# Designing a minibinder for a DUF1273 domain-containing protein from Clostridia

Target sequence: MEATEKRSKTCCFSGHRELPAEKVQQLAAEIEKAVRKLITKHGVCYFGVGGAIGFDTLVAKVLFRMRKSEFPQIKVILVYPFDGYTRWWTREQKREYRMLLPKYDKVVCVVDQGGKEAYLLRNRHLVEGSSYCIYYCTRKEGGTAYTVSYAKARGLHMVGLHV

Starting binder: NDDENSLLGRVPSPEQRRRINAMEEFLAKLGKIVDAIKREIKAGTLDEGERERKEEIVDALEKVGSKASLAYHEAFF

A model of the two together, with the target as the first chain:
Amino acid sequence: MEATEKRSKTCCFSGHRELPAEKVQQLAAEIEKAVRKLITKHGVCYFGVGGAIGFDTLVAKVLFRMRKSEFPQIKVILVYPFDGYTRWWTREQKREYRMLLPKYDKVVCVVDQGGKEAYLLRNRHLVEGSSYCIYYCTRKEGGTAYTVSYAKARGLHMVGLHV
Amino acid sequence: NDDENSLLGRVPSPEQRRRINAMEEFLAKLGKIVDAIKREIKAGTLDEGERERKEEIVDALEKVGSKASLAYHEAFF
């Protein structure tokens, strides 16, 4: 499949690393609803996930459940910034990451060393490889807001989640 | 005008760059301290009391790093 055709069937995600605990269940349902629509109505079959804690991890878990139960054709792709990017994660977050890691269909490392540019390049890589972006953004500034603005500037089909 | 050049090549303001660099330096120094203590624990040369104390220090420092890293990434990435 040529790169342009693959991009037309790819969705990326952007959201916060901290999620309100009382909204997580509703947010998972909204992710599933949006993903289902992209699969059934737009033929999306590739899903790029940034691998961060919070929204990215919730998305990954929703996607794996949907792939197992309903849409075995979808591919879930982890795009992470550099080896060791989980350095400061809690023990529990690292454990969950290790449990999820084998479930990804493909794993891509953006750069071979860390720093602020690696995360920005990871976000850029996700957006540039996609035609759709599902996002959860509750702030006017910060990393999620910047990625959403970039995706809009690149002309992606934007799906905002509100909970 | 490069204010519209968000993530396509966005350059943080001088103030934002100073804050980013300070936080990166803090986390790097903290990481070196934690890793050095972990190496000492792994070497097996500490008595049980000293090992327990150093493990408590590592736990406390890792909590600080986790909170600082979260705030840093949420603000900028």

All structures and binding effects here are computed, and none has been tested in the lab.

## The target's R87 and the binder's first helix

Step 1 is L30R+D35K. The binder's L30 rests against the target's W88, and D35 forms a salt bridge with the target's R87. Would the pair tighten or loosen the grip?

Prediction: Loosen it, by a lot. No reliable pose emerges. Added positive charge near R87 and lost hydrophobic contact with W88 are both plausible causes. The starting binder remains the working design.

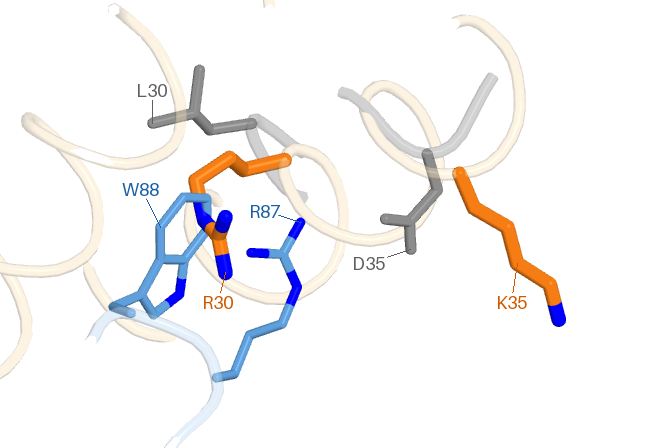
L30R+D35K laid onto the earlier pose near target R87 and W88, with old side chains gray, new ones orange and target residues blue. Here and below, any dashes link polar atoms that lie close in one sampled model; the text follows the consensus of the predictions, so the two can differ.

Step 2 is L7V+L70Q. L7, in the binder's first helix, sits against target Y150, while L70, in its third, lies on target R17 and E18. Is binding better afterward, or not?

Prediction: Not better; about the same. V7 only grazes Y150 and A153, and Q70 hydrogen bonds to E18, while the bonds to target H16 and Y119 disappear. Gains and losses may cancel, and neither mutation is kept.

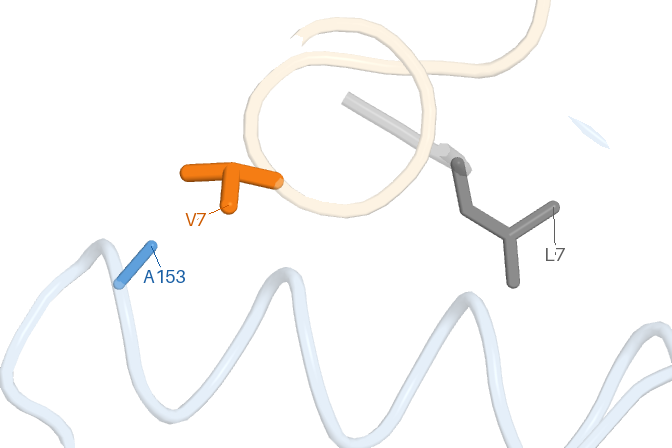
L7V near target A153, with the old binder laid onto the new pose.

Step 3 is R10N+R19E. The binder's R10 leans on target Y146, and its R19 has no steady partner. With both mutations, would binding get stronger?

Prediction: Yes, it would. N10 just brushes Y146 and Y150, and E19 makes no lasting contact. Elsewhere, binder E62 gains a salt bridge with target R87, though hydrogen bonds to K116 and Y119 are lost. A more negative binder may suit this arginine-rich surface, but neither mutation can be credited alone. Both join the working design.

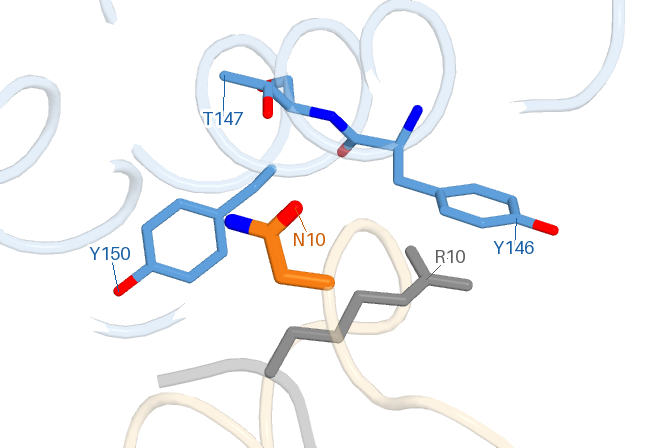
R10N near target Y146, T147 and Y150, with the old binder laid onto the new pose.

## The target's H16 loop and W88

Step 4 is E74Y. Binder E74 nestles against target H16 and hydrogen bonds to it and to the backbone of target R17, while its own backbone bonds to G143. Would tyrosine tighten or loosen the grip?

Prediction: Loosen it sharply. Y74 lies against target R139, those hydrogen bonds vanish, and the binder shifts. The bulky ring probably cannot replace a carboxylate in this polar site, so E74 stays.

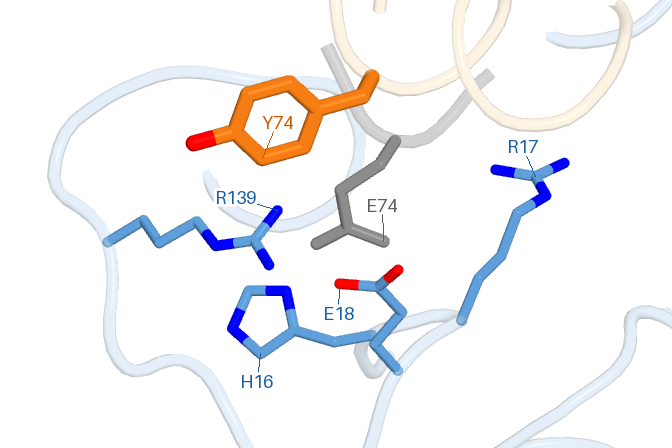
E74Y beside target H16, R17, E18 and R139.

Step 5 is S66A. Binder S66 hydrogen bonds to the backbone of target W88. Is binding better with alanine, or not?

Prediction: Not better; essentially unchanged. A66 has no hydroxyl and scarcely reaches W88, which suggests the bond contributes little. The working design keeps serine.

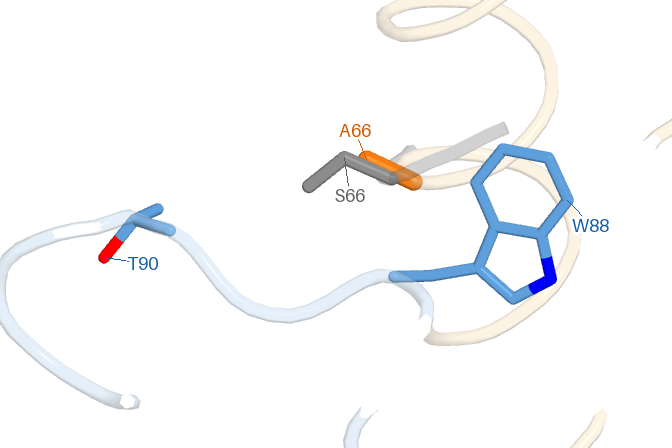
S66A beside target W88 and T90.

Step 6 is G31I. G31, in the binder's second helix, only skims target R87 and W88. If the binder carried isoleucine here, would binding get stronger?

Prediction: No, it would weaken instead. I31 does press against both residues, but more contact need not mean a better fit. The branched side chain may crowd a spot where the helix needs to pass close, and glycine stays.

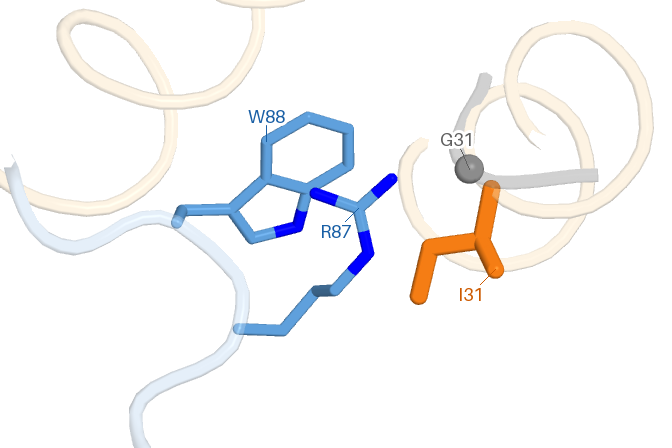
G31I beside target R87 and W88.

Step 7 is S69W+E74Y. Binder S69 sits against target W88, and E74 bonds to H16, R17 and G143. Would these mutations tighten or loosen the grip?

Prediction: Loosen it. W69 lies on target W88 and W89, Y74 lies on target R17 and E18, and the pose shifts. The setback is smaller than with E74Y alone, so the tryptophan may partly compensate for the missing glutamate. Both are dropped.

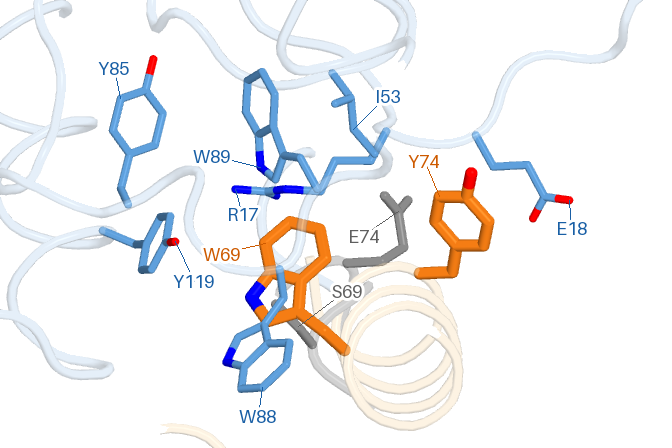
S69W+E74Y among target R17, E18, W88, W89 and their neighbors.

## The binder's N-terminal region and third helix

Step 8 is E4P. E4, in the binder's opening loop, has no consistent contact with the target. Is binding better with proline, or not?

Prediction: Not better; about level. P4 makes only a glancing contact with target A153, probably too peripheral to matter. It is not kept.

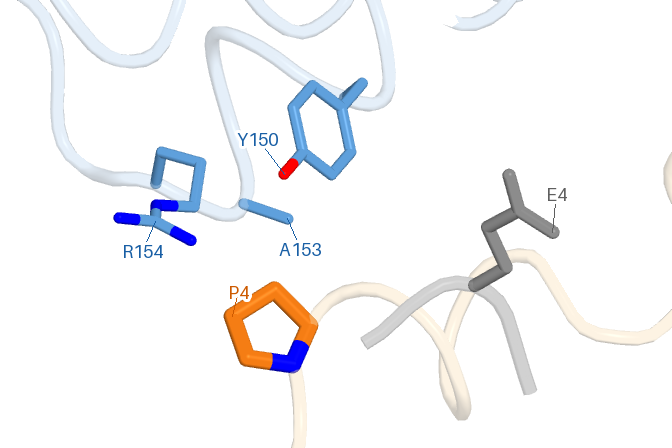
E4P near target Y150, A153 and R154, with the old binder laid onto the new pose.

Step 9 is E74L, replacing the glutamate that bonds to target H16 and R17. Would binding get stronger with leucine?

Prediction: No, it would weaken. L74 settles against target E18, the pose shifts, and binder L70 loses its hold on target R17 and E18. Leucine is smaller than tyrosine yet also falls short, which points to the lost carboxylate more than to bulk. E74 stays.

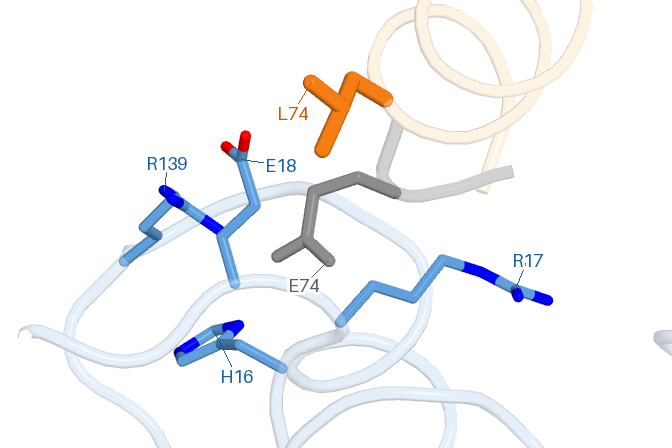
E74L beside target H16, R17, E18 and R139.

Step 10 is N10E+S69G. Binder N10 lightly touches target Y146 and Y150, and S69 rests on W88. Would the pair tighten or loosen the grip?

Prediction: Loosen it considerably. E10 only grazes Y146, and G69 has no steady contact. Glycine gives up the packing against W88 and may destabilize the helix, though this step cannot separate the mutations. Neither is kept.

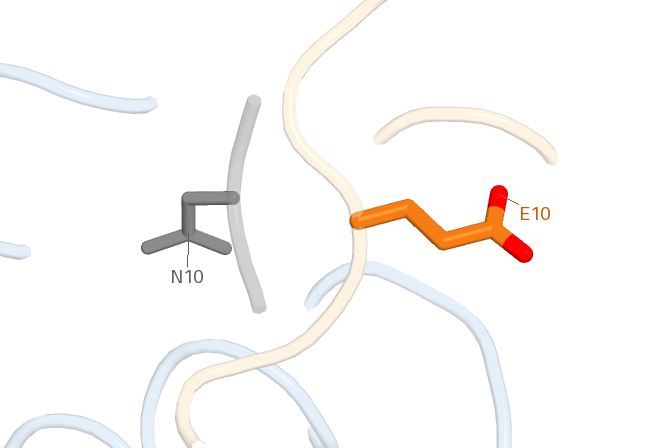
N10E, with the old binder laid onto the new pose and no target residue close enough to draw.

Step 11 is N1L+L70S. The binder's N1 has no regular partner, while L70 lies across target R17 and E18. Is binding better afterward, or not?

Prediction: Not. It's worse. L1 still finds no partner, S70 hardly reaches target R17, E18 and I53, and binder H73 loses its backbone bond to R17. Since the longer glutamine was tolerated in step 2, serine may simply be too short, although neither change at 70 was tested alone. The working design stands.

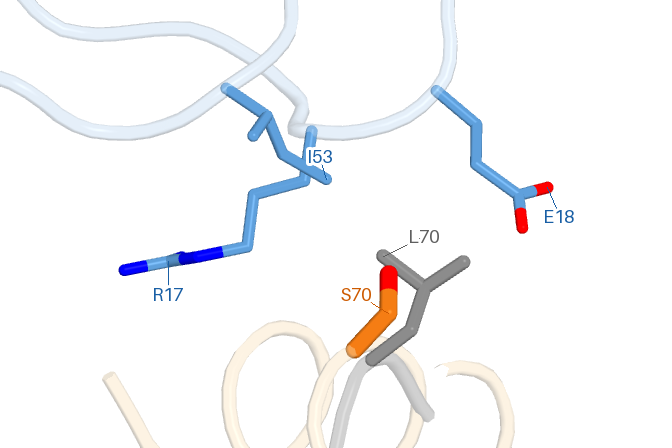
L70S beside target R17, E18 and I53.

## Around W88 and the binder's C-terminal end

Step 12 is G65Y. G65, in the binder's third helix, is in faint contact with target W88. If the binder carried tyrosine here, would binding get stronger?

Prediction: No, it would weaken greatly. The complex has no dependable pose. There is probably no room for a large ring between this helix and W88, so glycine stays.

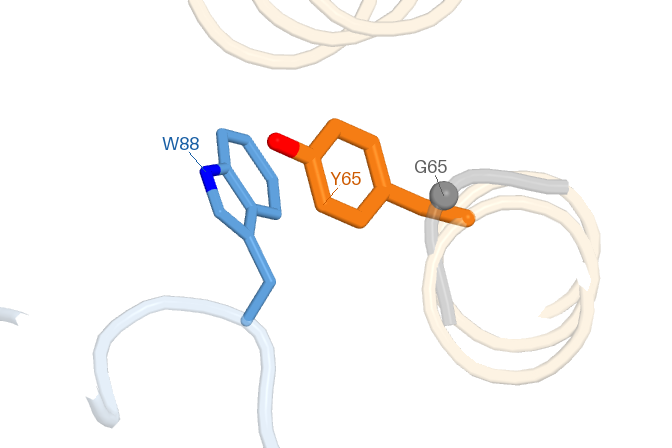
G65Y beside target W88.

Step 13 is G31V+F77Q. Binder G31 skims target R87 and W88. The terminal F77 rests on target Y119 and L120, and its backbone hydrogen bonds to N123. Would these mutations tighten or loosen the grip?

Prediction: Loosen it severely. No trustworthy pose is found. Valine may crowd position 31, as isoleucine seemed to, while glutamine puts a polar group on a hydrophobic patch. Either could be responsible, and both are dropped.

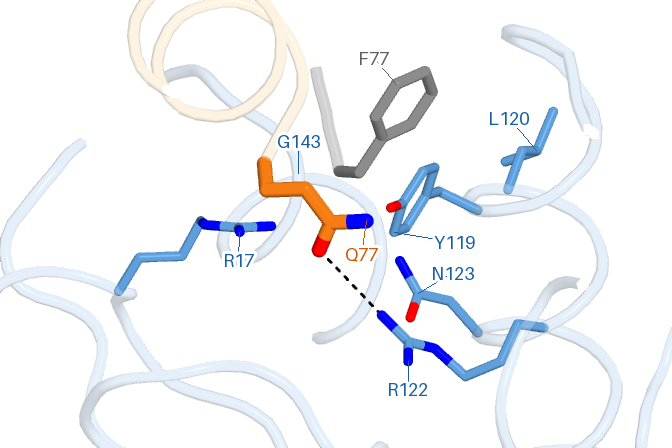
F77Q among target Y119, L120, N123 and their neighbors.

Step 14 is S66G, removing the binder side chain that bonds to the backbone of target W88. Is binding better, or not?

Prediction: Not better; much the same. Like alanine, G66 only brushes W88, again suggesting that the bond is dispensable. The mutation is not kept.

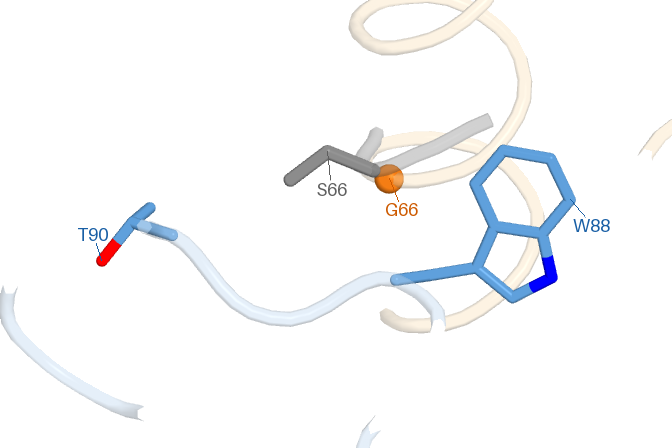
S66G beside target W88 and T90.

Step 15 is R17L+S66R. The binder's own R17 forms a salt bridge with target E117, and S66 bonds to the W88 backbone. With both replaced, would binding get stronger?

Prediction: No, it would stay about the same. L17 has no steady contact, and R66 lies against target T90. Position 66 seems open enough for small and large residues alike, and the salt bridge appears inessential. The working design is unchanged.

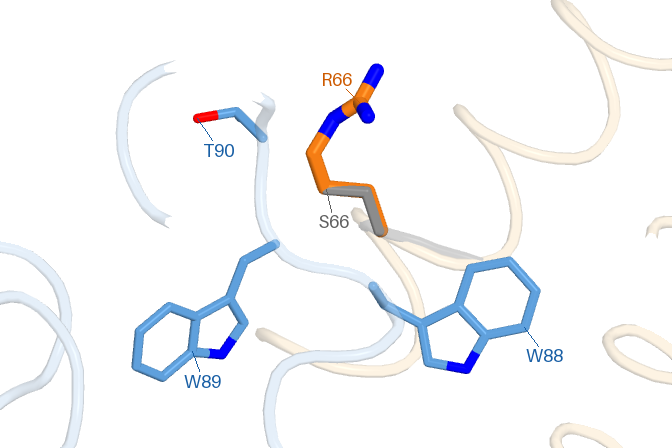
S66R beside target W88, W89 and T90.

Step 16 is F76V. Binder F76 makes only light contact with target L120, G143 and Y146. Would valine tighten or loosen the grip?

Prediction: Loosen it a great deal. The pose shifts, V76 ends up against target K116, and both the binder's P12 contact with L120 and its E62 salt bridge with R87 are lost. F76's light contacts do not explain so large an effect; the ring may help hold the binder in shape. It stays.

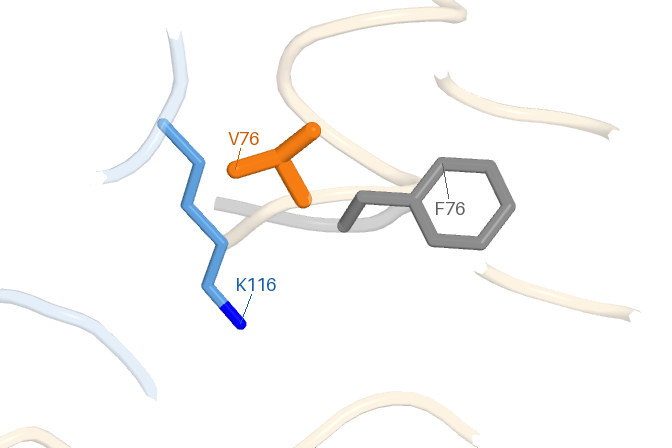
F76V near target K116, with the old binder laid onto the new pose.

## The first helix and the loop after it

Step 17 is N10E by itself. Binder N10 grazes target Y146 and Y150. Is binding better with glutamate, or not?

Prediction: Not better; about unchanged. E10 has no lasting contact and is not kept. This suggests that the large loss in step 10 came from S69G, alone or in combination.

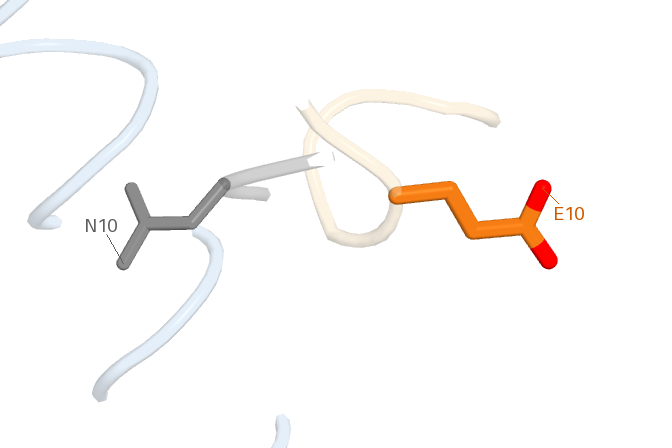
N10E alone, with the old binder laid onto the new pose and no target residue near enough to draw.

Step 18 is P12F. P12, in the loop after the binder's first helix, sits against target L120. If the binder carried phenylalanine here, would binding get stronger?

Prediction: Yes, it would get stronger. F12 also rests on L120, but the pose shifts and binder L7 now lies against target E117, L120 and L121. Binder R17 loses its salt bridge to E117, and A75 its backbone bond to G143. Replacing the rigid proline may let the first helix cover more hydrophobic surface around L120. P12F joins the working design.

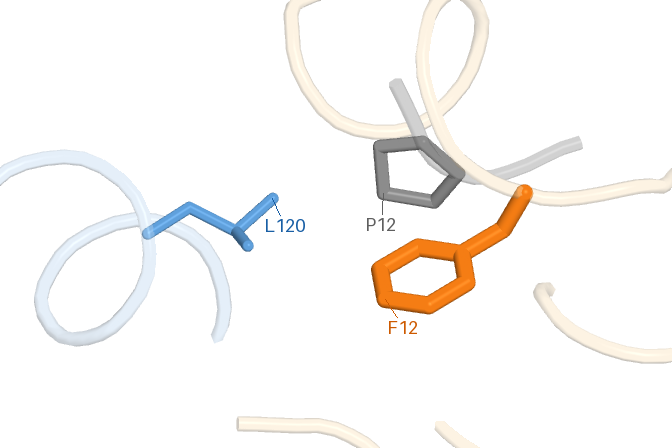
P12F beside target L120.

## What this target wants from a binder

The best design carries R10N+P12F+R19E. It is predicted to bind far better than the starting binder, with a confidently modeled interface.

Final sequence: NDDENSLLGNVFSPEQRREINAMEEFLAKLGKIVDAIKREIKAGTLDEGERERKEEIVDALEKVGSKASLAYHEAFF

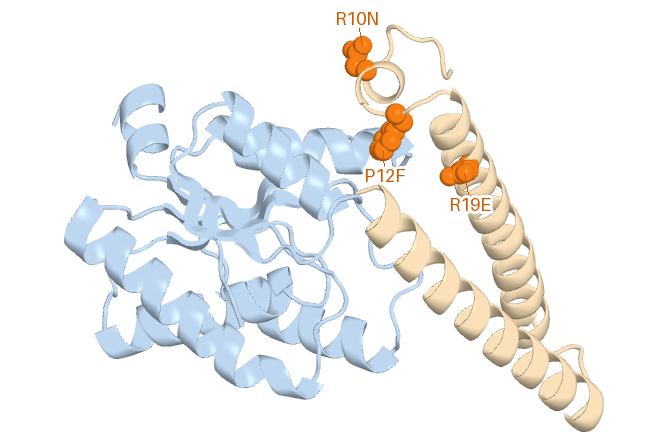
The final complex, with the target pale blue, the binder pale orange and side chains that differ from the start as orange spheres.

Around the target's L120, the predictions favor hydrophobic cover, supplied by binder L7, V11, F12 and F77. They also favor phenylalanine over valine at 76, despite its light contact.

At the target's H16 loop, they favor glutamate at binder position 74, which in the final model bonds to H16 and the R17 backbone and forms a salt bridge with R139. Tyrosine and leucine are the substitutions to avoid. Nearby, binder H73 bonds to target Y119, and position 70 seems to need a side chain long enough to reach target R17 and E18.

At the target's W88, the modeled contact comes from binder L27, L30 and S69, with acidic D35 and E62 pairing with neighboring R87. The predictions favor glycine at 31 and 65 and a side chain at 69, while 66 is permissive. They argue against bulk at those glycines and, less certainly, against added positive charge near R87.